Engineer: The target is a response regulatory domain-containing protein from an unclassified Phenylobacterium, with the sequence: MVSSRRLEGKRILIVEDRYLLACDIAREVEALGGEVVGPFRSASQVLEKDNAFDVDLALLDIHLEGEFVYPIAEKLMQIGAPFIFLSGYELEELPEVWRDRMILAKPLTNRALTEALDRLDI

The starting design is a 91-residue minibinder: SEELERDMDDYIEYLKRKMIQEGKERAIEEFEELAEGVKEVMLEEFEEFKEEVEGLDEEEREEEEEDFRFALLMEFRKILRAALRRFAKAN

Modelled complex:
């Protein structure tokens, strides 16, 4: 049903401070044909780089050590780029302002990512 | 360091959770045992490396340690993913 290259030609921002998890998340994106921007370990790292927001989708870990990911989400909203929050192994409630946003539990699977892409019409 | 061990521990848990999602629960105990063994060896290697670079100035030392940490993490990932294929067979 879903094309094996669903993200072909798309640039996907990944923000995740756990390096090896970021590598595996990147692998899932690449398996769908996507180009990974990053992965970046911190929100400040991304916010200091204007070209990091030239993306078609962002995957944002809500559990960044020492920083909140939400400033990145705010900038993505300003430019109209879609994003998905990643929680830990148990889903968590997002702050009120973000309650409508899509959130997926880790580990991120091809199926869960594909279903999220369908819901976002990407 | 604590950062290296934390990254390894998180990855072990991540892979165990993936094994559960894939119905490979029978192999989890054996996988974890191997993963913990590899982790301990690599933590020892990192401590030995820190001693080797102790004489560098602070900026050079930090760069060398960071490079070595990432090399260990990438090798750790390779070993664990290979073990995952052996113990639980990839789909």
């Amino acid at each position: 049903m879903v094309s094996s290259r669903r993200l072909e030609g798309k640039r996907i921002l990944i923000v995740e401070d756990r390096y090896l998890l970021a590598c595996d998340i990147a692998r899932e994106v690449e398996a769908l044909g996507g180009e990974v921007v990053g992965p970046f370990r911190s929100a400040s790292q991304v916010l200091e780089k204007d070209n990091a927001f030239d993306v078609d989708l962002a995957l944002l870990d809500i559990h960044l050590e020492g920083e909140f990911v939400y400033p990145i989400a705010e900038k993505l909203m300003q430019i109209g780029a879609p994003f998905i929050f990643l929680s830990g192994y148990e889903l968590e409630e997002l702050p009120e302002v973000w309650r409508d946003r899509m959130i997926l539990a880790k580990p991120l699977t091809n199926r869960a990512l594909t279903e999220a892409l369908d819901r976002l019409d990407i | 360091s604590e950062e290296l061990e934390r990254d390894m521990d998180d990855y072990i848990e991540y892979l165990k959770r993936k094994m559960i999602q894939e119905g490979k629960e029978r192999a989890i105990e054996e996988f974890e045992e191997l993963a913990e063994g590899v982790k301990e060896v690599m933590l020892e290697e990192f401590e030995e490396f820190k001693e080797e670079v102790e004489g560098l100035d602070e900026e050079e030392r930090e760069e060398e340690e960071e490079d070595f940490r990432f090399a260990l993490l990438m090798e750790f990932r390779k070993i664990l993913r290979a073990a995952l294929r052996r113990f639980a067979k990839a789909n």

How does it sit?

Analyst: All structures and outcomes here are computed, not measured. On binder helix 1, Arg6 and Asp10 form salt bridges with target Glu65 and Arg18, Tyr11 hydrogen-bonds to target Asp24, and Tyr14 lies against target Leu21, Asp24, Tyr89 and Pro107. On helix 3, Phe70, Leu73 and Met74 cover target Tyr19 and Leu20, while Arg77 and Arg81 pair with target Asp24.

Engineer: What happens with p.Tyr14Thr/p.Arg17Met/p.Leu73Met in the binder?

Analyst: The candidate ranks far lower, with no reliable placement. Tyr14 and Arg17 both rest on target Tyr89 and Pro107, and Leu73 on target Leu20. Threonine probably cannot fill the ring's space, though the edits are not separated.

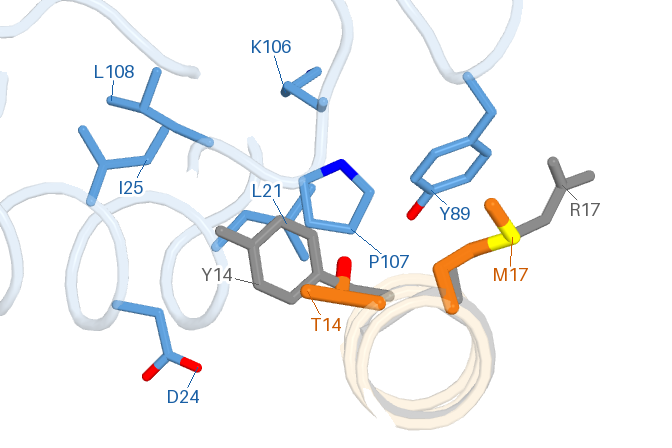
Binder p.Tyr14Thr/p.Arg17Met on the baseline pose near target Leu21, Tyr89 and Pro107, with old side chains gray, new ones orange and target residues blue. Each close-up shows one of several predicted models, with close polar atoms joined by dashes; some don't hold up in repeat predictions, and the text doesn't count them.

Engineer: And p.Asp10Phe/p.Met74Phe/p.Arg77Tyr/p.Arg81Lys?

Analyst: Predicted binding is essentially unchanged, so the baseline stays. Positions 10, 77 and 81 give up their salt bridges, but Phe10 lies against target Arg18, Phe74 keeps target Tyr19, and Tyr77 keeps target Cys23. Binder Asp7 now pairs with target Arg18, perhaps compensating.

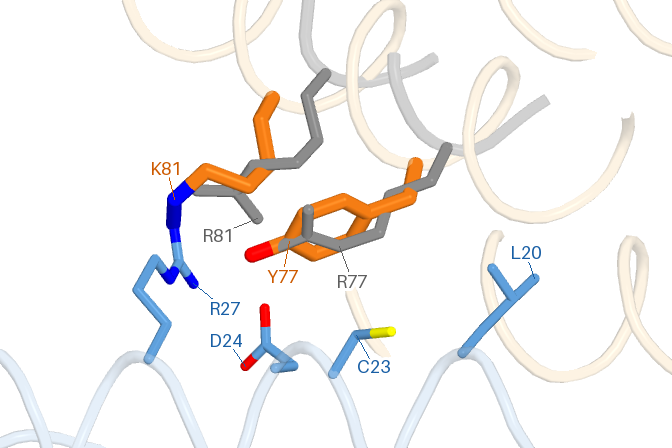
Binder p.Arg77Tyr/p.Arg81Lys beside target Cys23, Asp24 and Arg27.

Engineer: What about p.Arg6Leu/p.Tyr11Leu?

Analyst: It underperforms badly in silico, and its position is uncertain. Leucine can reproduce neither Arg6's salt bridge to target Glu65 nor Tyr11's hydrogen bond to target Asp24, so either loss may matter.

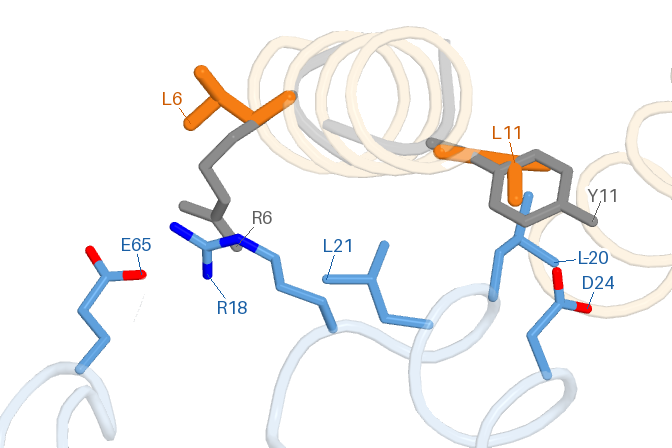
Binder p.Arg6Leu/p.Tyr11Leu on the baseline pose near target Arg18, Asp24 and Glu65.

Engineer: How does p.Lys18Leu fare?

Analyst: It is predicted to strengthen binding and becomes the baseline. Leucine forfeits the salt bridge to target Glu28 but stays against target Pro107, whose nonpolar ring plausibly suits it. Binder Tyr14 also gains contact with target Lys106 and a hydrogen bond to the backbone of target Leu108.

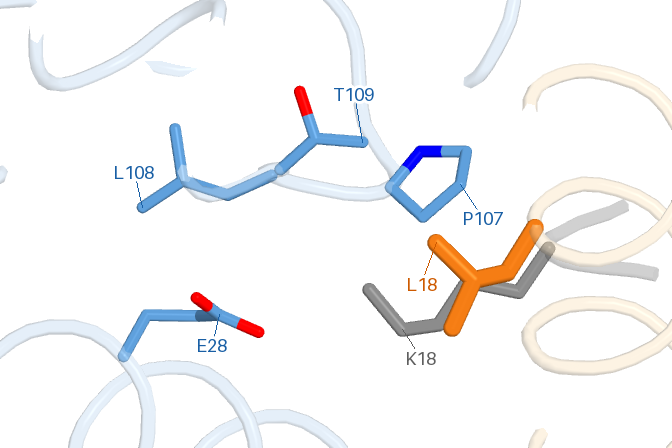
Binder p.Lys18Leu beside target Glu28 and Pro107.

Engineer: What does p.Glu13Gln/p.Phe70Glu/p.Arg77Lys do?

Analyst: Predicted binding is sharply reduced, and no dependable pose emerges. Glu13 touches target Tyr89, Phe70 covers target Tyr19, and Arg77 spans target Leu20, Cys23 and Asp24. Replacing the ring at 70 with a charge may be costly, but the blame cannot be assigned.

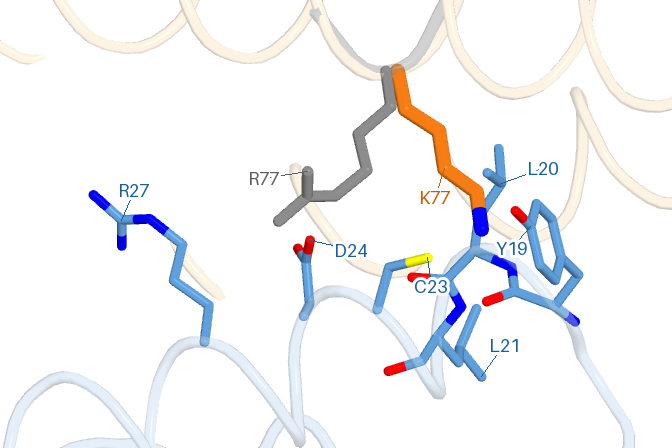
Binder p.Arg77Lys on the baseline pose near target Leu20, Cys23 and Asp24.

Engineer: And p.Arg6Asn/p.Asp10Thr/p.Glu13Ile?

Analyst: These are expected to hurt. Uncharged Asn6 and Thr10 only graze target Arg18, losing the salt bridges to it and to target Glu65, while Ile13 leaves target Tyr89. Binder Tyr14 loses its hydrogen bonds to the target too. A new bridge from binder Asp7 to target Arg18 apparently cannot compensate.

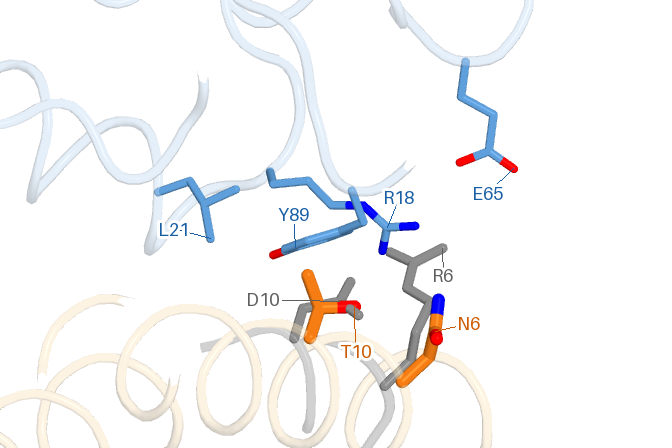
Binder p.Arg6Asn/p.Asp10Thr beside target Arg18 and Glu65.

Engineer: What comes of p.Met74Phe/p.Arg81Trp?

Analyst: The candidate ranks much lower and cannot be placed with confidence. Phe74, replacing methionine by target Tyr19, appeared earlier without overall harm, so suspicion falls on Trp81. It puts a bulky ring where arginine pairs with target Asp24, but it is not isolated.

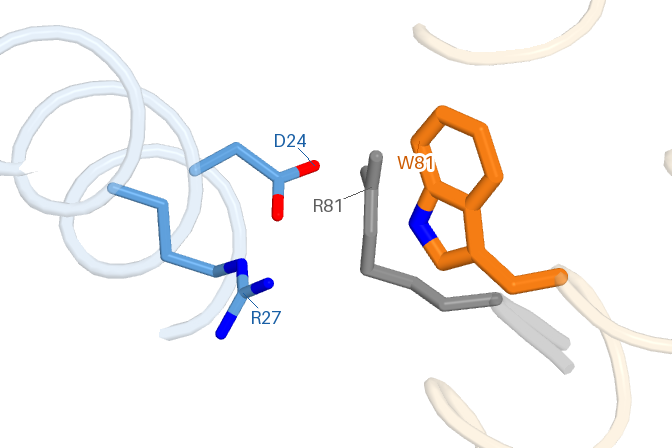
Binder p.Arg81Trp beside target Asp24 and Arg27.

Engineer: What about p.Leu18Met?

Analyst: It is predicted to weaken binding greatly. Methionine still touches target Pro107, although binder Tyr14 loses target Lys106. Leucine's branched shape may fit better, but these contacts hardly explain so large a drop.

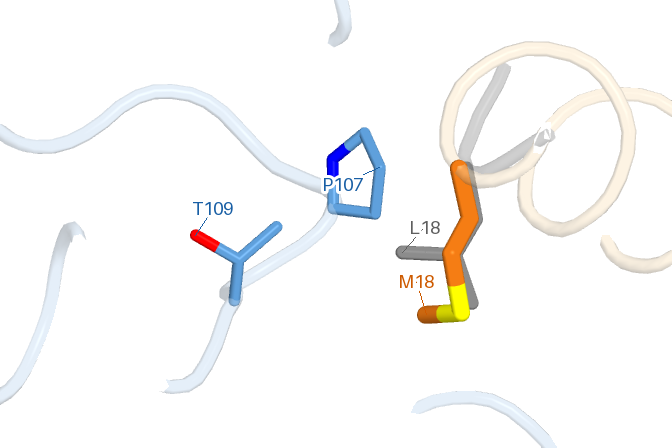
Binder p.Leu18Met beside target Pro107 and Thr109.

Engineer: And p.Tyr14Lys?

Analyst: It underperforms severely in silico, with no trustworthy pose. Tyr14 nestles among target Leu21, Asp24, Tyr89, Lys106 and Pro107 and hydrogen-bonds to the backbone of target Leu108. A flexible, charged chain presumably cannot replace that broad ring and its hydroxyl.

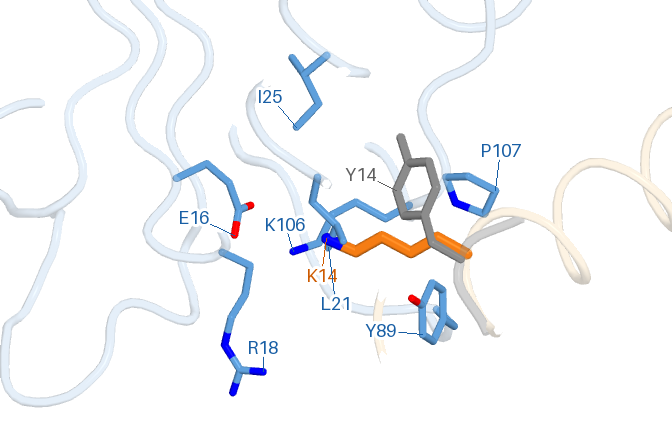
Binder p.Tyr14Lys on the baseline pose near target Leu21, Tyr89, Lys106 and Pro107.

Engineer: How does p.Tyr11Arg/p.Tyr14Glu/p.Phe70Asn/p.Leu73Lys compare?

Analyst: It ranks far lower, and the docking is unresolved. Residues covering target Tyr19, Leu20, Leu21 and Pro107 all become charged or polar, which likely strips away much of the hydrophobic interface.

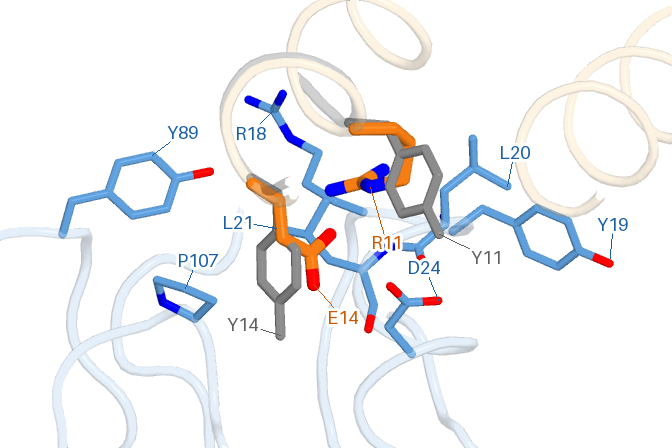
Binder p.Tyr11Arg/p.Tyr14Glu on the baseline pose near target Leu20, Leu21 and Asp24.

Engineer: What happens with p.Phe70Ile/p.Met74Asp?

Analyst: Predicted binding is improved, and both edits join the baseline. Each position still lies against target Tyr19, and Asp74 adds a hydrogen bond to it, a natural role for a carboxylate beside tyrosine. Binder Asp7 also settles against target Arg18 and Tyr19, bonding to the latter's backbone. The edits share the credit.

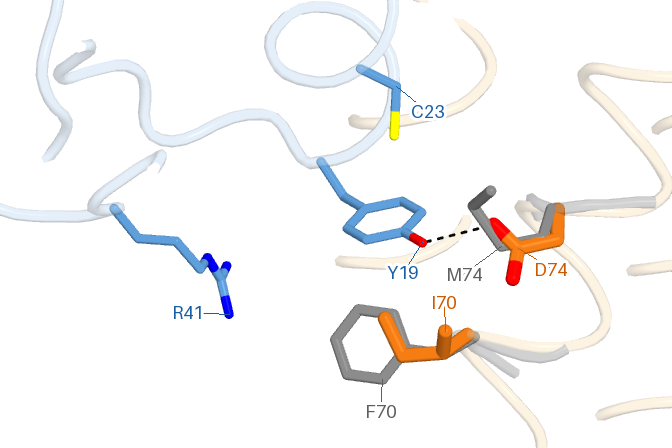
Binder p.Phe70Ile/p.Met74Asp beside target Tyr19, Cys23 and Arg41.

Engineer: And p.Leu4Ile/p.Ile70Tyr/p.Arg77Tyr?

Analyst: This outperforms the baseline in silico and replaces it. Tyr70 keeps target Tyr19 and adds a hydrogen bond to target Arg41. Tyr77 trades arginine's salt bridge for packing across target Leu20, Cys23 and Asp24, and removes a positive charge near target Arg27. Those changes may outweigh binder Arg6 losing target Glu65. Position 4 makes no lasting contact either way.

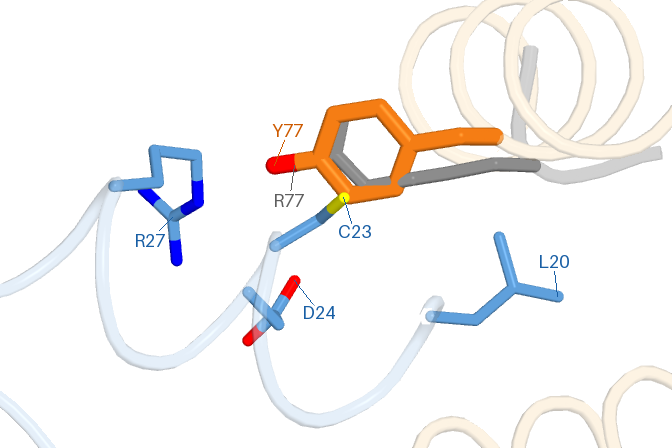
Binder p.Arg77Tyr beside target Leu20, Cys23, Asp24 and Arg27.

Engineer: What does p.Gln21Leu/p.Met42Leu/p.Tyr70Ile/p.Ala90Leu do?

Analyst: The set is expected to help and is carried forward. Binder Leu21 offers target Pro107 a more hydrophobic partner than glutamine. Ile70 keeps target Tyr19 but drops the bond to target Arg41, which now pairs with binder Glu66. Positions 42 and 90 have no stable target contact, and no single edit can be credited.

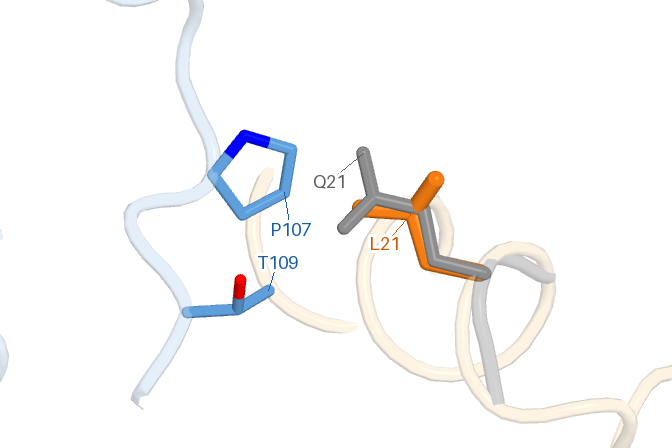
Binder p.Gln21Leu beside target Pro107 and Thr109.

Engineer: What about p.Ile70Val/p.Leu73Ile/p.Tyr77Glu/p.Asn91Gln?

Analyst: Predicted binding is greatly reduced. Smaller Val70 loses target Tyr19, and Glu77, despite pairing with target Arg27, brings negative charge close to target Asp24. Ile73 keeps its partners, while Gln91 loses a faint touch on target Arg27. Binder Asp7 also releases target Arg18 and Tyr19.

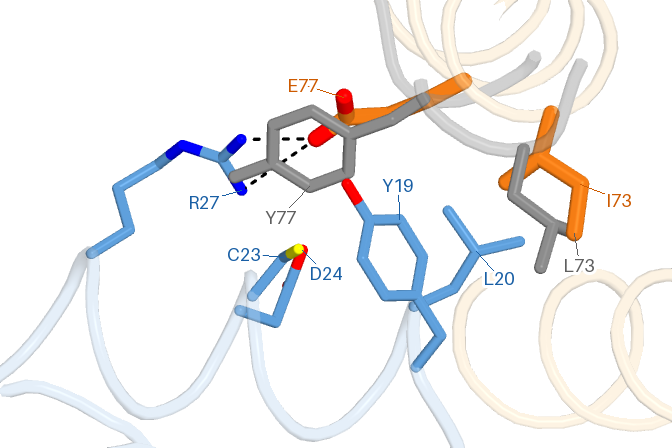
Binder p.Leu73Ile/p.Tyr77Glu beside target Tyr19, Leu20, Asp24 and Arg27.

Engineer: And p.Leu21Ala/p.Leu73Ile/p.Asn91His?

Analyst: This ranks much lower. Ala21 no longer reaches target Pro107, and His91 has no settled partner. Ile73 still touches target Tyr19 and Leu20, yet binder Asp7 again loses target Arg18 and Tyr19. Both Ile73 candidates share that loss, hinting that its branching near the backbone shifts the fit, though neither isolates it.

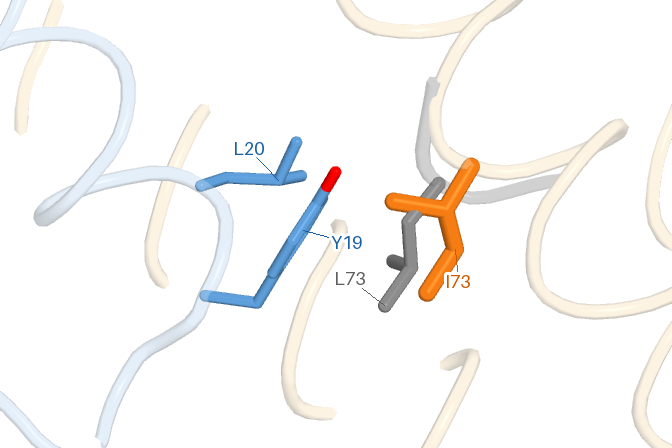
Binder p.Leu73Ile beside target Tyr19 and Leu20.

Engineer: How does p.Tyr14Pro fare?

Analyst: It is predicted to weaken binding substantially. Of tyrosine's partners, proline keeps only target Pro107, and it probably distorts helix 1. Consistent with that, binder Asp7, Glu13 and Arg17 lose their packing against target Leu20, Tyr89 and Pro107 respectively.

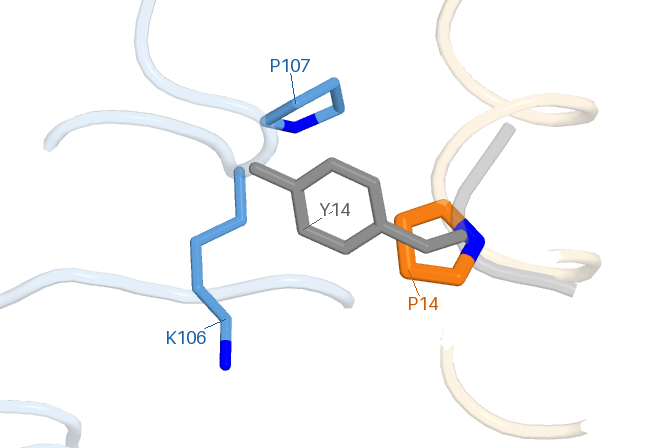
Binder p.Tyr14Pro beside target Lys106 and Pro107, with the old binder overlaid on the new pose.

Engineer: Which design ranks highest overall?

Analyst: The baseline carrying p.Leu4Ile/p.Lys18Leu/p.Gln21Leu/p.Met42Leu/p.Phe70Ile/p.Met74Asp/p.Arg77Tyr/p.Ala90Leu. It ranks far above the start, with a confidently predicted interface. Its sequence is: SEEIERDMDDYIEYLKRLMILEGKERAIEEFEELAEGVKEVLLEEFEEFKEEVEGLDEEEREEEEEDFRIALLDEFYKILRAALRRFAKLN

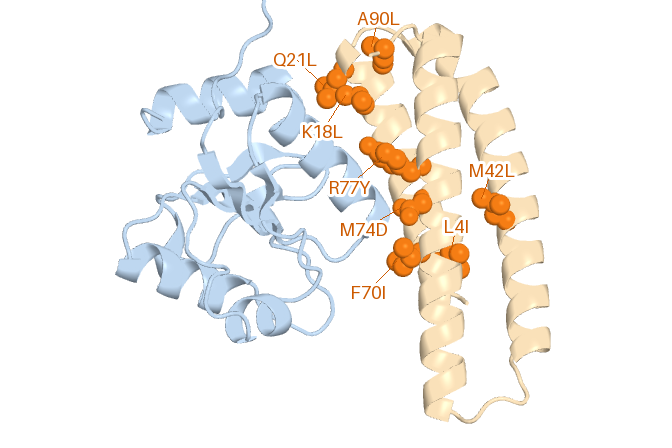
The final complex, with the target pale blue, the binder pale orange and side chains differing from the start as orange spheres.

Engineer: What does this target want from a binder?

Analyst: On helix 1, the predictions favor Tyr14 filling the site among target Leu21, Tyr89, Lys106 and Pro107, with leucines at 18 and 21 against that proline. They favor keeping Tyr11 by target Asp24, Asp7 at the backbone of target Tyr19 and Leu20, and Arg6 and Asp10 paired with target Glu65 and Arg18.

On helix 3, they favor Ile70, Leu73 and a hydrogen-bonding Asp74 around target Tyr19, an aromatic Tyr77 across target Leu20 and Cys23, and Glu66 and Arg81 paired with target Arg41 and Asp24. Most of these preferences come from combined edits.

The clearest things to avoid are lysine or proline at 14 and methionine at 18. Less certainly, the predictions disfavor small side chains at 21 or 70, charge at 70 or 73, isoleucine at 73, glutamate at 77 and tryptophan at 81.